# Designing a minibinder for an Emcibacter Hpt domain-containing protein

The target is an Hpt domain-containing protein from Emcibacter.

Target sequence: MTIVDENCLEELAVYLGDQLHEVLEKYISDGDAYVARLRDSLLAGDFKGLADIAHPLKSTSQQIGAGSVAAIAREIEVNARRENDLDYAELIDRLPEQFEQVERFLRDYMARQGTASTSASWPGS

Starting binder: SFEEAKAKLLGLFTELFGYAEALASNPEASEKLEEIFDKLFSEIEELRKELREMKKEAEEEEEQ

This is the structural model for those sequences.
Amino acid sequence: MTIVDENCLEELAVYLGDQLHEVLEKYISDGDAYVARLRDSLLAGDFKGLADIAHPLKSTSQQIGAGSVAAIAREIEVNARRENDLDYAELIDRLPEQFEQVERFLRDYMARQGTASTSASWPGS
Amino acid sequence: SFEEAKAKLLGLFTELFGYAEALASNPEASEKLEEIFDKLFSEIEELRKELREMKKEAEEEEEQ
Repeated sequence: MTIVDENCLEELAVYLGDQLHEVLEKYISDGDAYVARLRDSLLAGDFKGLADIAHPLKSTSQQIGAGSVAAIAREIEVNARRENDLDYAELIDRLPEQFEQVERFLRDYMARQGTASTSASWPGS
Repeated sequence: SFEEAKAKLLGLFTELFGYAEALASNPEASEKLEEIFDKLFSEIEELRKELREMKKEAEEEEEQ
């Protein structure tokens, strides 16, 4: 099991070139907000909130090859949509370490590609 | 063309991440936003498949 699928990143690098770094930086920057929002929904007993937050986390993680985060997000989403009795806190509490490992992998990857730009804002959202 | 498809891919990623943030932070509109988000995800998947095919074709043309 890998934290990030490097073959996925290599494919994206062919298509996005230097702009891949902007996509990866956006992914990295969003991690803390996902954890905070999942915790808030859990505290509120809000199954729909859990699913609605986990869904985009799963999907964006899949796109960049972050399989470990995607798997945790999928488990949260599937169970929350069914309102299953699950230890959601345990799953959510795995995410900070997983995001740290993803960030470390992605930053090492970007450094190996020779250039990282941190000055660019995300263009349109 | 290959270059046009690559530029489109960046645009789709930008939109995907924007709608992901909206969906995760705005539960009152989540059903409509989820449909848009899922459509963007599918479009990215389709475009990535097309880009793989275009790249393969370009490589074959170089050998001729």

All structures and binding effects here are computed predictions that only experiments could confirm.

## Mutant 1

How would binding shift if the binder took on L10→F, E21→A, L23→Q and E34→K? It would likely weaken relative to the parent, the best design so far, which stays in place until a mutant beats it.

On the binder's first helix, F10 trades target L16 for E22 and V23, and Q23 hydrogen-bonds to target D52's backbone. However, A21 forfeits a salt bridge with target K26, and K34, on the second helix, turns one with target R81 into a like-charge pairing. Those losses may outweigh the gains.

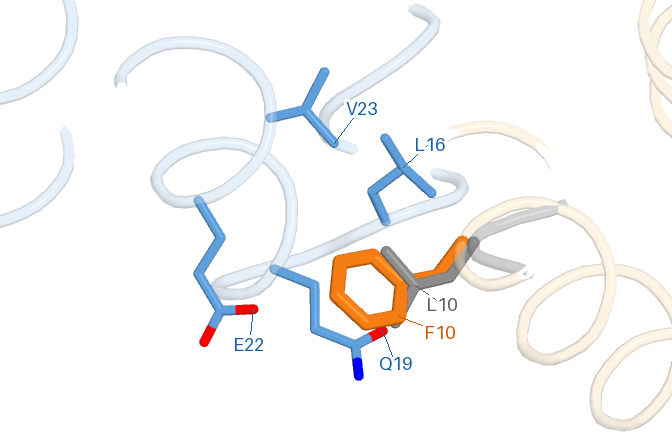
L10→F near target L16, Q19, E22 and V23, with the old side chain gray, the new one orange and target residues blue. Each close-up shows one of several predicted models, with close polar atoms joined by dashes; the text goes by what most predictions agree on, which may be fewer bonds.

## Mutant 2

How is the thermodynamic favourability of binding affected by F13→L, A24→P, E45→L and L51→F? It is predicted to fall sharply, and no reliable pose emerges.

In the parent, F13 rests against target L12, V23 and Q63, A24 against Y34 and I53, and L51 against Y15, while E45 hydrogen-bonds to Q63. Leucine cannot make that bond, and proline may distort the first helix.

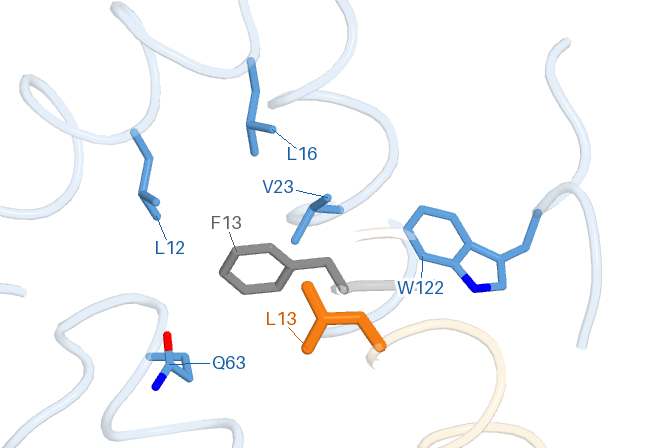
F13→L laid onto the parent's pose, near target L12, L16, V23 and Q63.

## Mutant 3

In which direction does binding move with F13→L and S30→A? Steeply downward in the prediction, again without a dependable pose.

Binder S30 has no steady target contact to lose, so suspicion falls on F13. Both mutants with leucine there fare badly, suggesting that the patch around target L12 and V23 needs the larger ring.

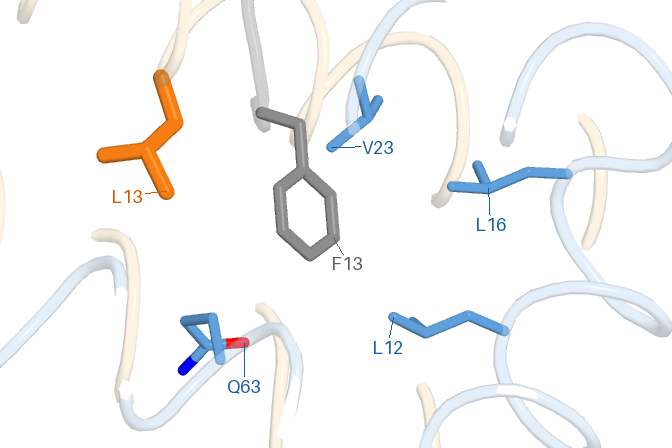
F13→L overlaid on the parent's pose, beside target L12, L16, V23 and Q63.

## Mutant 4

Does a mutant with F17→V, L23→R, R48→Y and R52→W bind better or worse than the parent? Much worse, by prediction, and its placement is uncertain.

The parent's F17 lies across target V23, K26, Y27 and T60, its L23 touches P56, and both arginines form salt bridges with target E11. Shrinking the ring and removing both charges plausibly loosens two separate footholds.

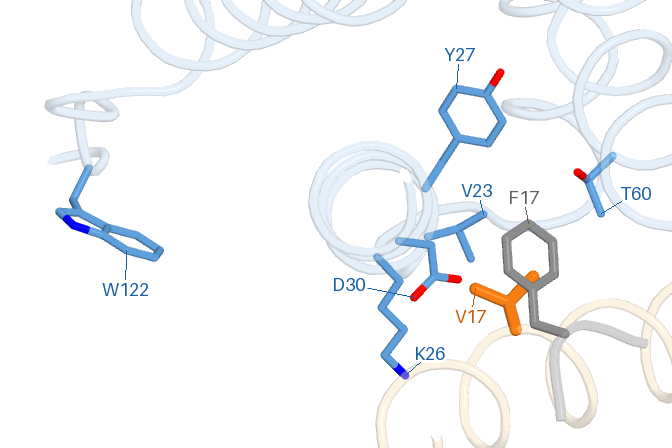
F17→V among target V23, K26, Y27 and T60.

## Mutant 5

What would E34→W and E45→Q do to binding? It would probably weaken greatly, with no convincing pose.

Binder E34 normally touches target H55 and pairs with R81, and E45 hydrogen-bonds to target Q63. Glutamine could in principle keep that bond, so bulky tryptophan in a charged patch is the likelier culprit.

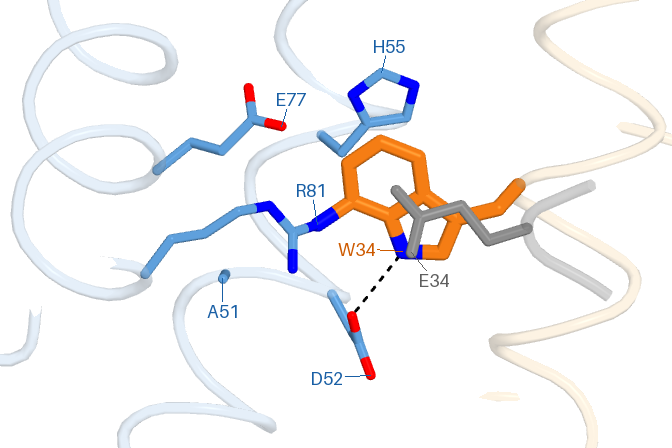
E34→W near target D52, H55, E77 and R81.

## Mutant 6

How does the favourability of binding respond to E34→K and F41→D? It is predicted to stay about level, so the parent remains.

Binder K34 gives up the salt bridge with target R81 but ends the repulsion with D52 and E77. D41 replaces a ring lying on target S59 and Q63 with a hydrogen bond to Q63, which binder I44 now touches too. These exchanges may cancel.

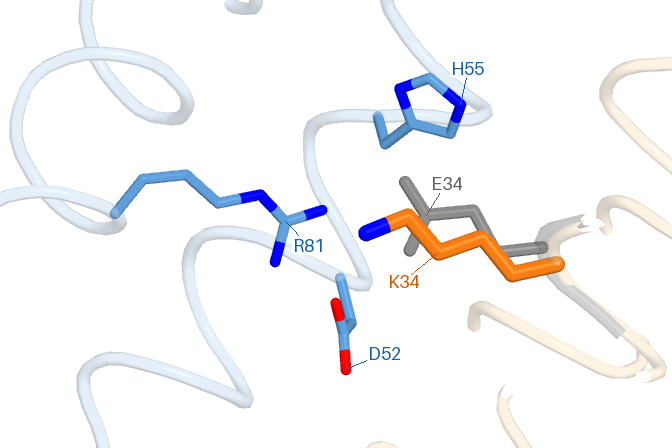
E34→K beside target D52, H55 and R81.

## Mutant 7

Which way does binding go with L10→F and L16→F? Upward: predicted binding improves, and this mutant becomes the parent.

Binder F10 keeps target L16 and Q19 while reaching E22 and V23. At binder position 16, leucine only grazed the target, whereas phenylalanine settles against S59, T60 and Q63. The broad rings probably fill space that leucine left open, though their shares of the gain cannot be separated.

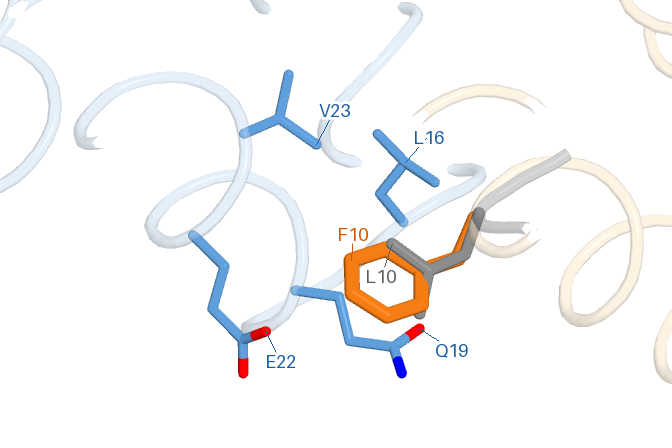
L10→F against target L16, Q19, E22 and V23.

## Mutant 8

Is the F2→Q, A20→I, F37→A, R52→Y mutant better or worse at binding than the parent? It is predicted to be far worse, with no trustworthy pose.

These changes remove the F2 ring from target Y15, the F37 ring from H55, P56 and S59, and the R52 charge from beside E11. Isoleucine might also crowd the spot where binder A20 skims target Y34, P56 and T60.

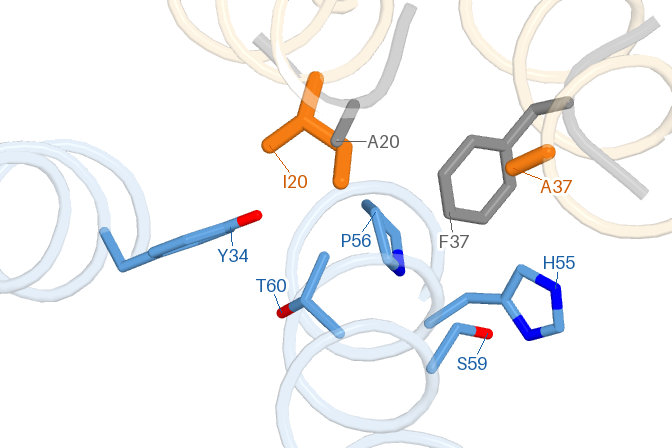
A20→I and F37→A near target Y34, H55, P56, S59 and T60.

## Mutant 9

How would binding shift with F10→A, F16→L, F17→I and E21→D? It would likely weaken a great deal.

Binder A10 and L16 hardly reach the target, and I17 loses target V23 and Y27. Since D21 preserves the salt bridge with target K26, the three missing rings are the more plausible cause.

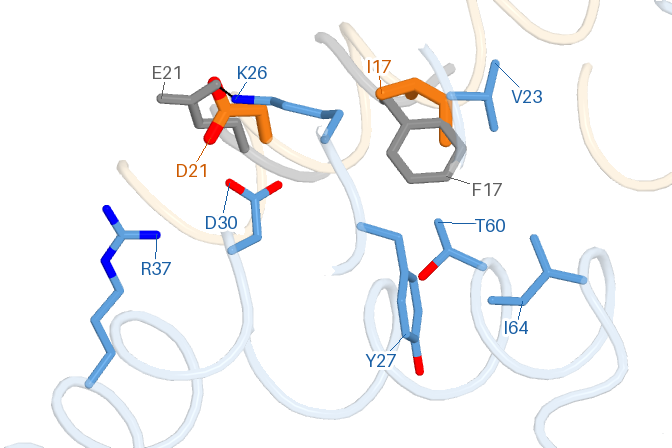
F17→I and E21→D near target V23, K26, Y27, D30 and T60.

## Mutant 10

What happens to the favourability of binding with E31→D and F37→V? It is essentially unaffected in the prediction, and neither change is kept.

Binder V37 only brushes target S59, abandoning H55 and P56. Meanwhile D31 finds a salt bridge with target K48 where glutamate had no steady partner, perhaps compensating.

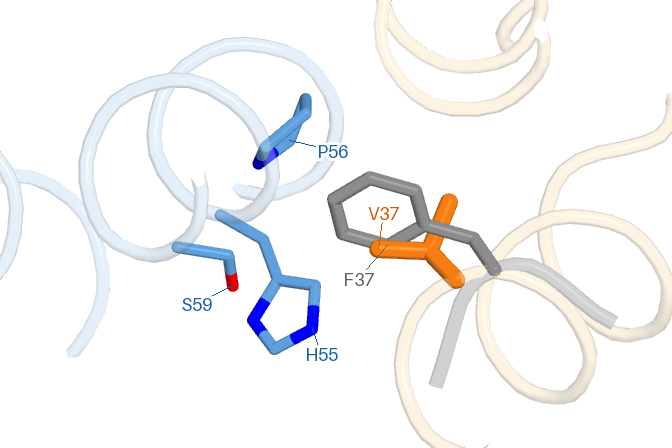
F37→V beside target H55, P56 and S59.

## Mutant 11

In which direction do S30→A, E31→D, E34→K and F41→D move binding? Upward, according to the prediction, and all four changes carry into the new parent.

On the second helix, A30 gains contact with target D52, and D31 pairs with K48 despite sitting near the acidic D52. Binder K34 lies against target H55 and R81, with a like charge replacing its salt bridge. D41 exchanges ring packing for a hydrogen bond to target Q63, and binder F37 reaches T60. K34 and D41 together were neutral in an earlier parent, so A30 and D31 may tip the balance.

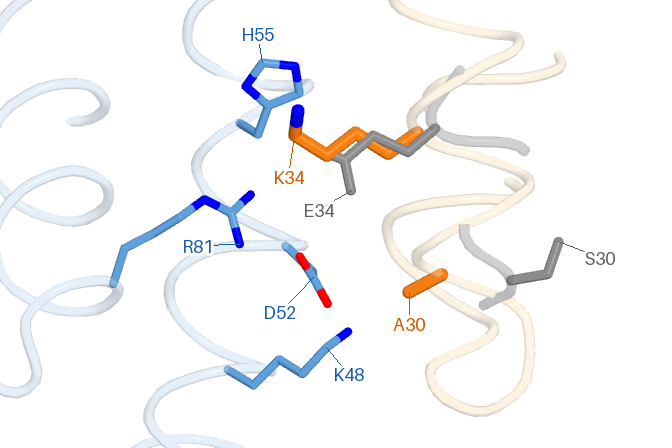
E34→K and S30→A near target K48, D52, H55 and R81.

## Mutant 12

Does the F10→V, F17→Y mutant bind better or worse than the parent? Worse, the prediction says.

Binder V10 still touches target L16 and Q19 but falls short of E22 and V23. Y17 loses target Y27, and its hydroxyl gains no hydrogen bond. Reduced packing at either site could be responsible.

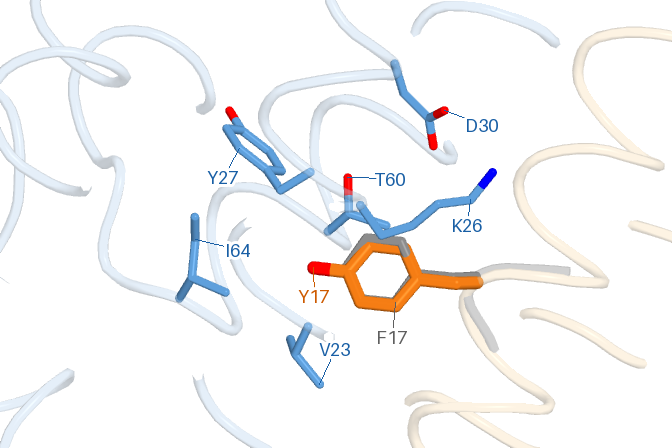
F17→Y among target V23, K26, Y27, D30 and T60.

## Mutant 13

How would binding shift if the binder took on F16→H and R48→W? It would probably weaken severely.

Binder H16 hydrogen-bonds to target S59 and Q63 but no longer covers T60. W48 hydrogen-bonds to target E11 and touches L12 and Y15, yet lacks arginine's salt bridge with E11 and its bonds to Q63's backbone and side chain. The new bonds apparently cannot replace what is lost.

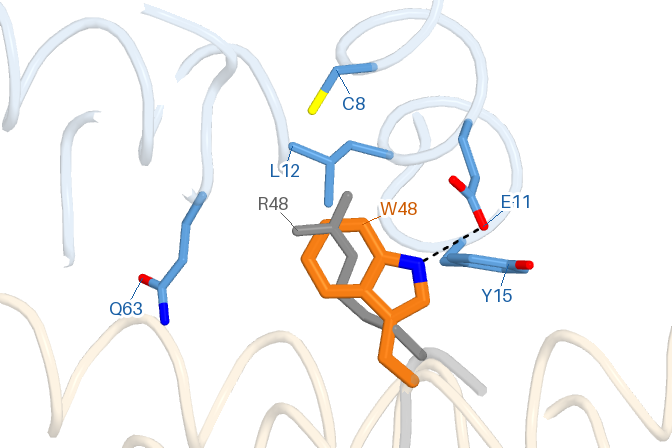
R48→W near target C8, E11, L12, Y15 and Q63.

## Mutant 14

How is the favourability of binding affected by F16→L and L23→V? It is predicted to drop steeply.

Binder L16 keeps only target T60, losing S59 and Q63. V23 holds target P56 and adds I53, while nearby contacts reshuffle. The loss fits a preference for phenylalanine at binder position 16, although valine may contribute.

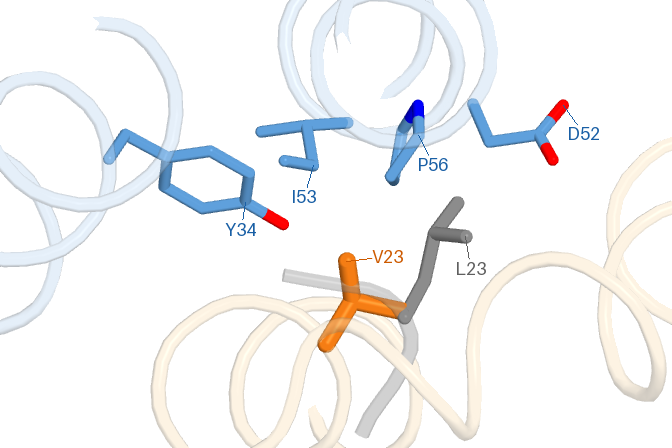
L23→V near target Y34, D52, I53 and P56, with the parent laid onto the mutant's pose.

## Mutant 15

Which way does binding go with I44→H and R48→T? Far downward in the prediction.

Binder H44 touches target Q63 just as isoleucine did. Short, uncharged T48 merely grazes target E11 and Y15, giving up the salt bridge, the L12 contact and both bonds to Q63. Every mutant lacking R48 fares badly, suggesting that its reach and charge matter.

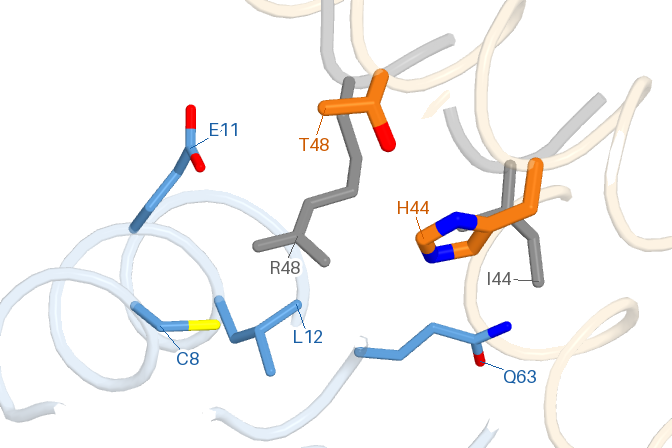
R48→T and I44→H near target C8, E11, L12 and Q63.

## Mutant 16

Is a mutant with F10→A, A20→N, F37→D and I44→Y a better or worse binder than the parent? It is expected to be much worse.

Binder N20 hydrogen-bonds to target Y34, D37 bonds to H55 and S59, and Y44 stays on Q63. But the rings at binder positions 10 and 37 are gone, and polar groups, which are costly to strip of water, probably cannot make up for that packing.

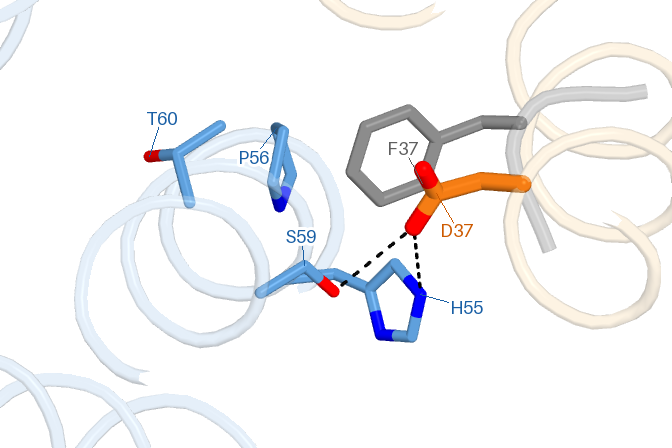
F37→D beside target H55, P56, S59 and T60.

## Mutant 17

What would L9→M and R52→L do to binding? It would likely weaken.

Binder M9 retains leucine's contacts with target Y15 and L16. L52 loses the salt bridge with target E11 and a backbone hydrogen bond with Y15, while binder F2 slips off Y15. The arginine's removal seems the likelier cause.

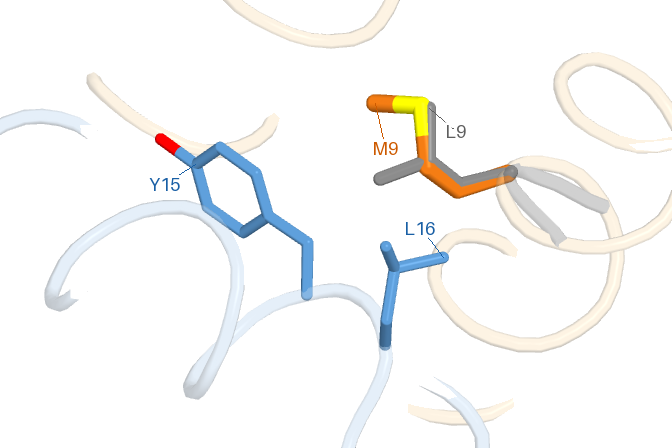
L9→M against target Y15 and L16.

## The best design

Mutant 11 is the best overall, carrying L10→F, L16→F, S30→A, E31→D, E34→K and F41→D. It is predicted to bind better than the starting design, with a confidently modelled interface.

Final sequence: SFEEAKAKLFGLFTEFFGYAEALASNPEAADKLKEIFDKLDSEIEELRKELREMKKEAEEEEEQ

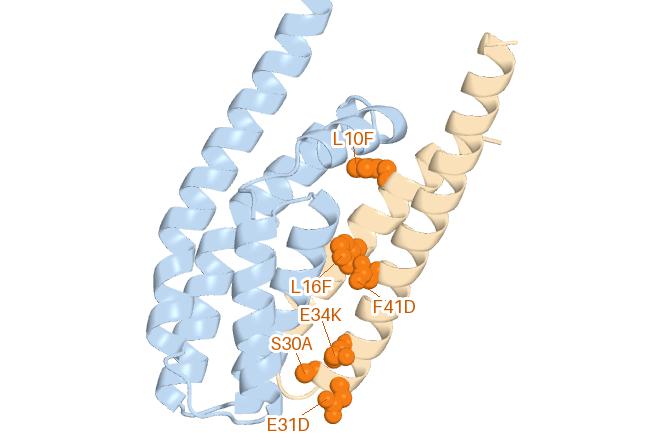
The final complex, with the target pale blue, the binder pale orange and side chains that differ from the start as orange spheres.

## What this target wants

The predictions favor phenylalanine at binder positions 10, 13, 16 and 17, covering target L12, L16, V23, Y27, T60 and Q63. They also favor arginines at 48 and 52 facing target E11, with R48 bonding to Q63. Binder F2, L9 and L51 supply nonpolar contact around target Y15.

The second helix is more tolerant in places. The preferred combination has alanine at 30, aspartate at 31 for target K48, lysine at 34, and aspartate at 41 for target Q63. Binder F37 covers target H55 and P56, though valine is tolerated alongside D31.

The predictions argue against shrinking the first helix's rings, trading them for polar groups or replacing either arginine, and more tentatively against proline at 24 or tryptophan at 34. Because the changes always come in groups, each single-position preference remains an inference.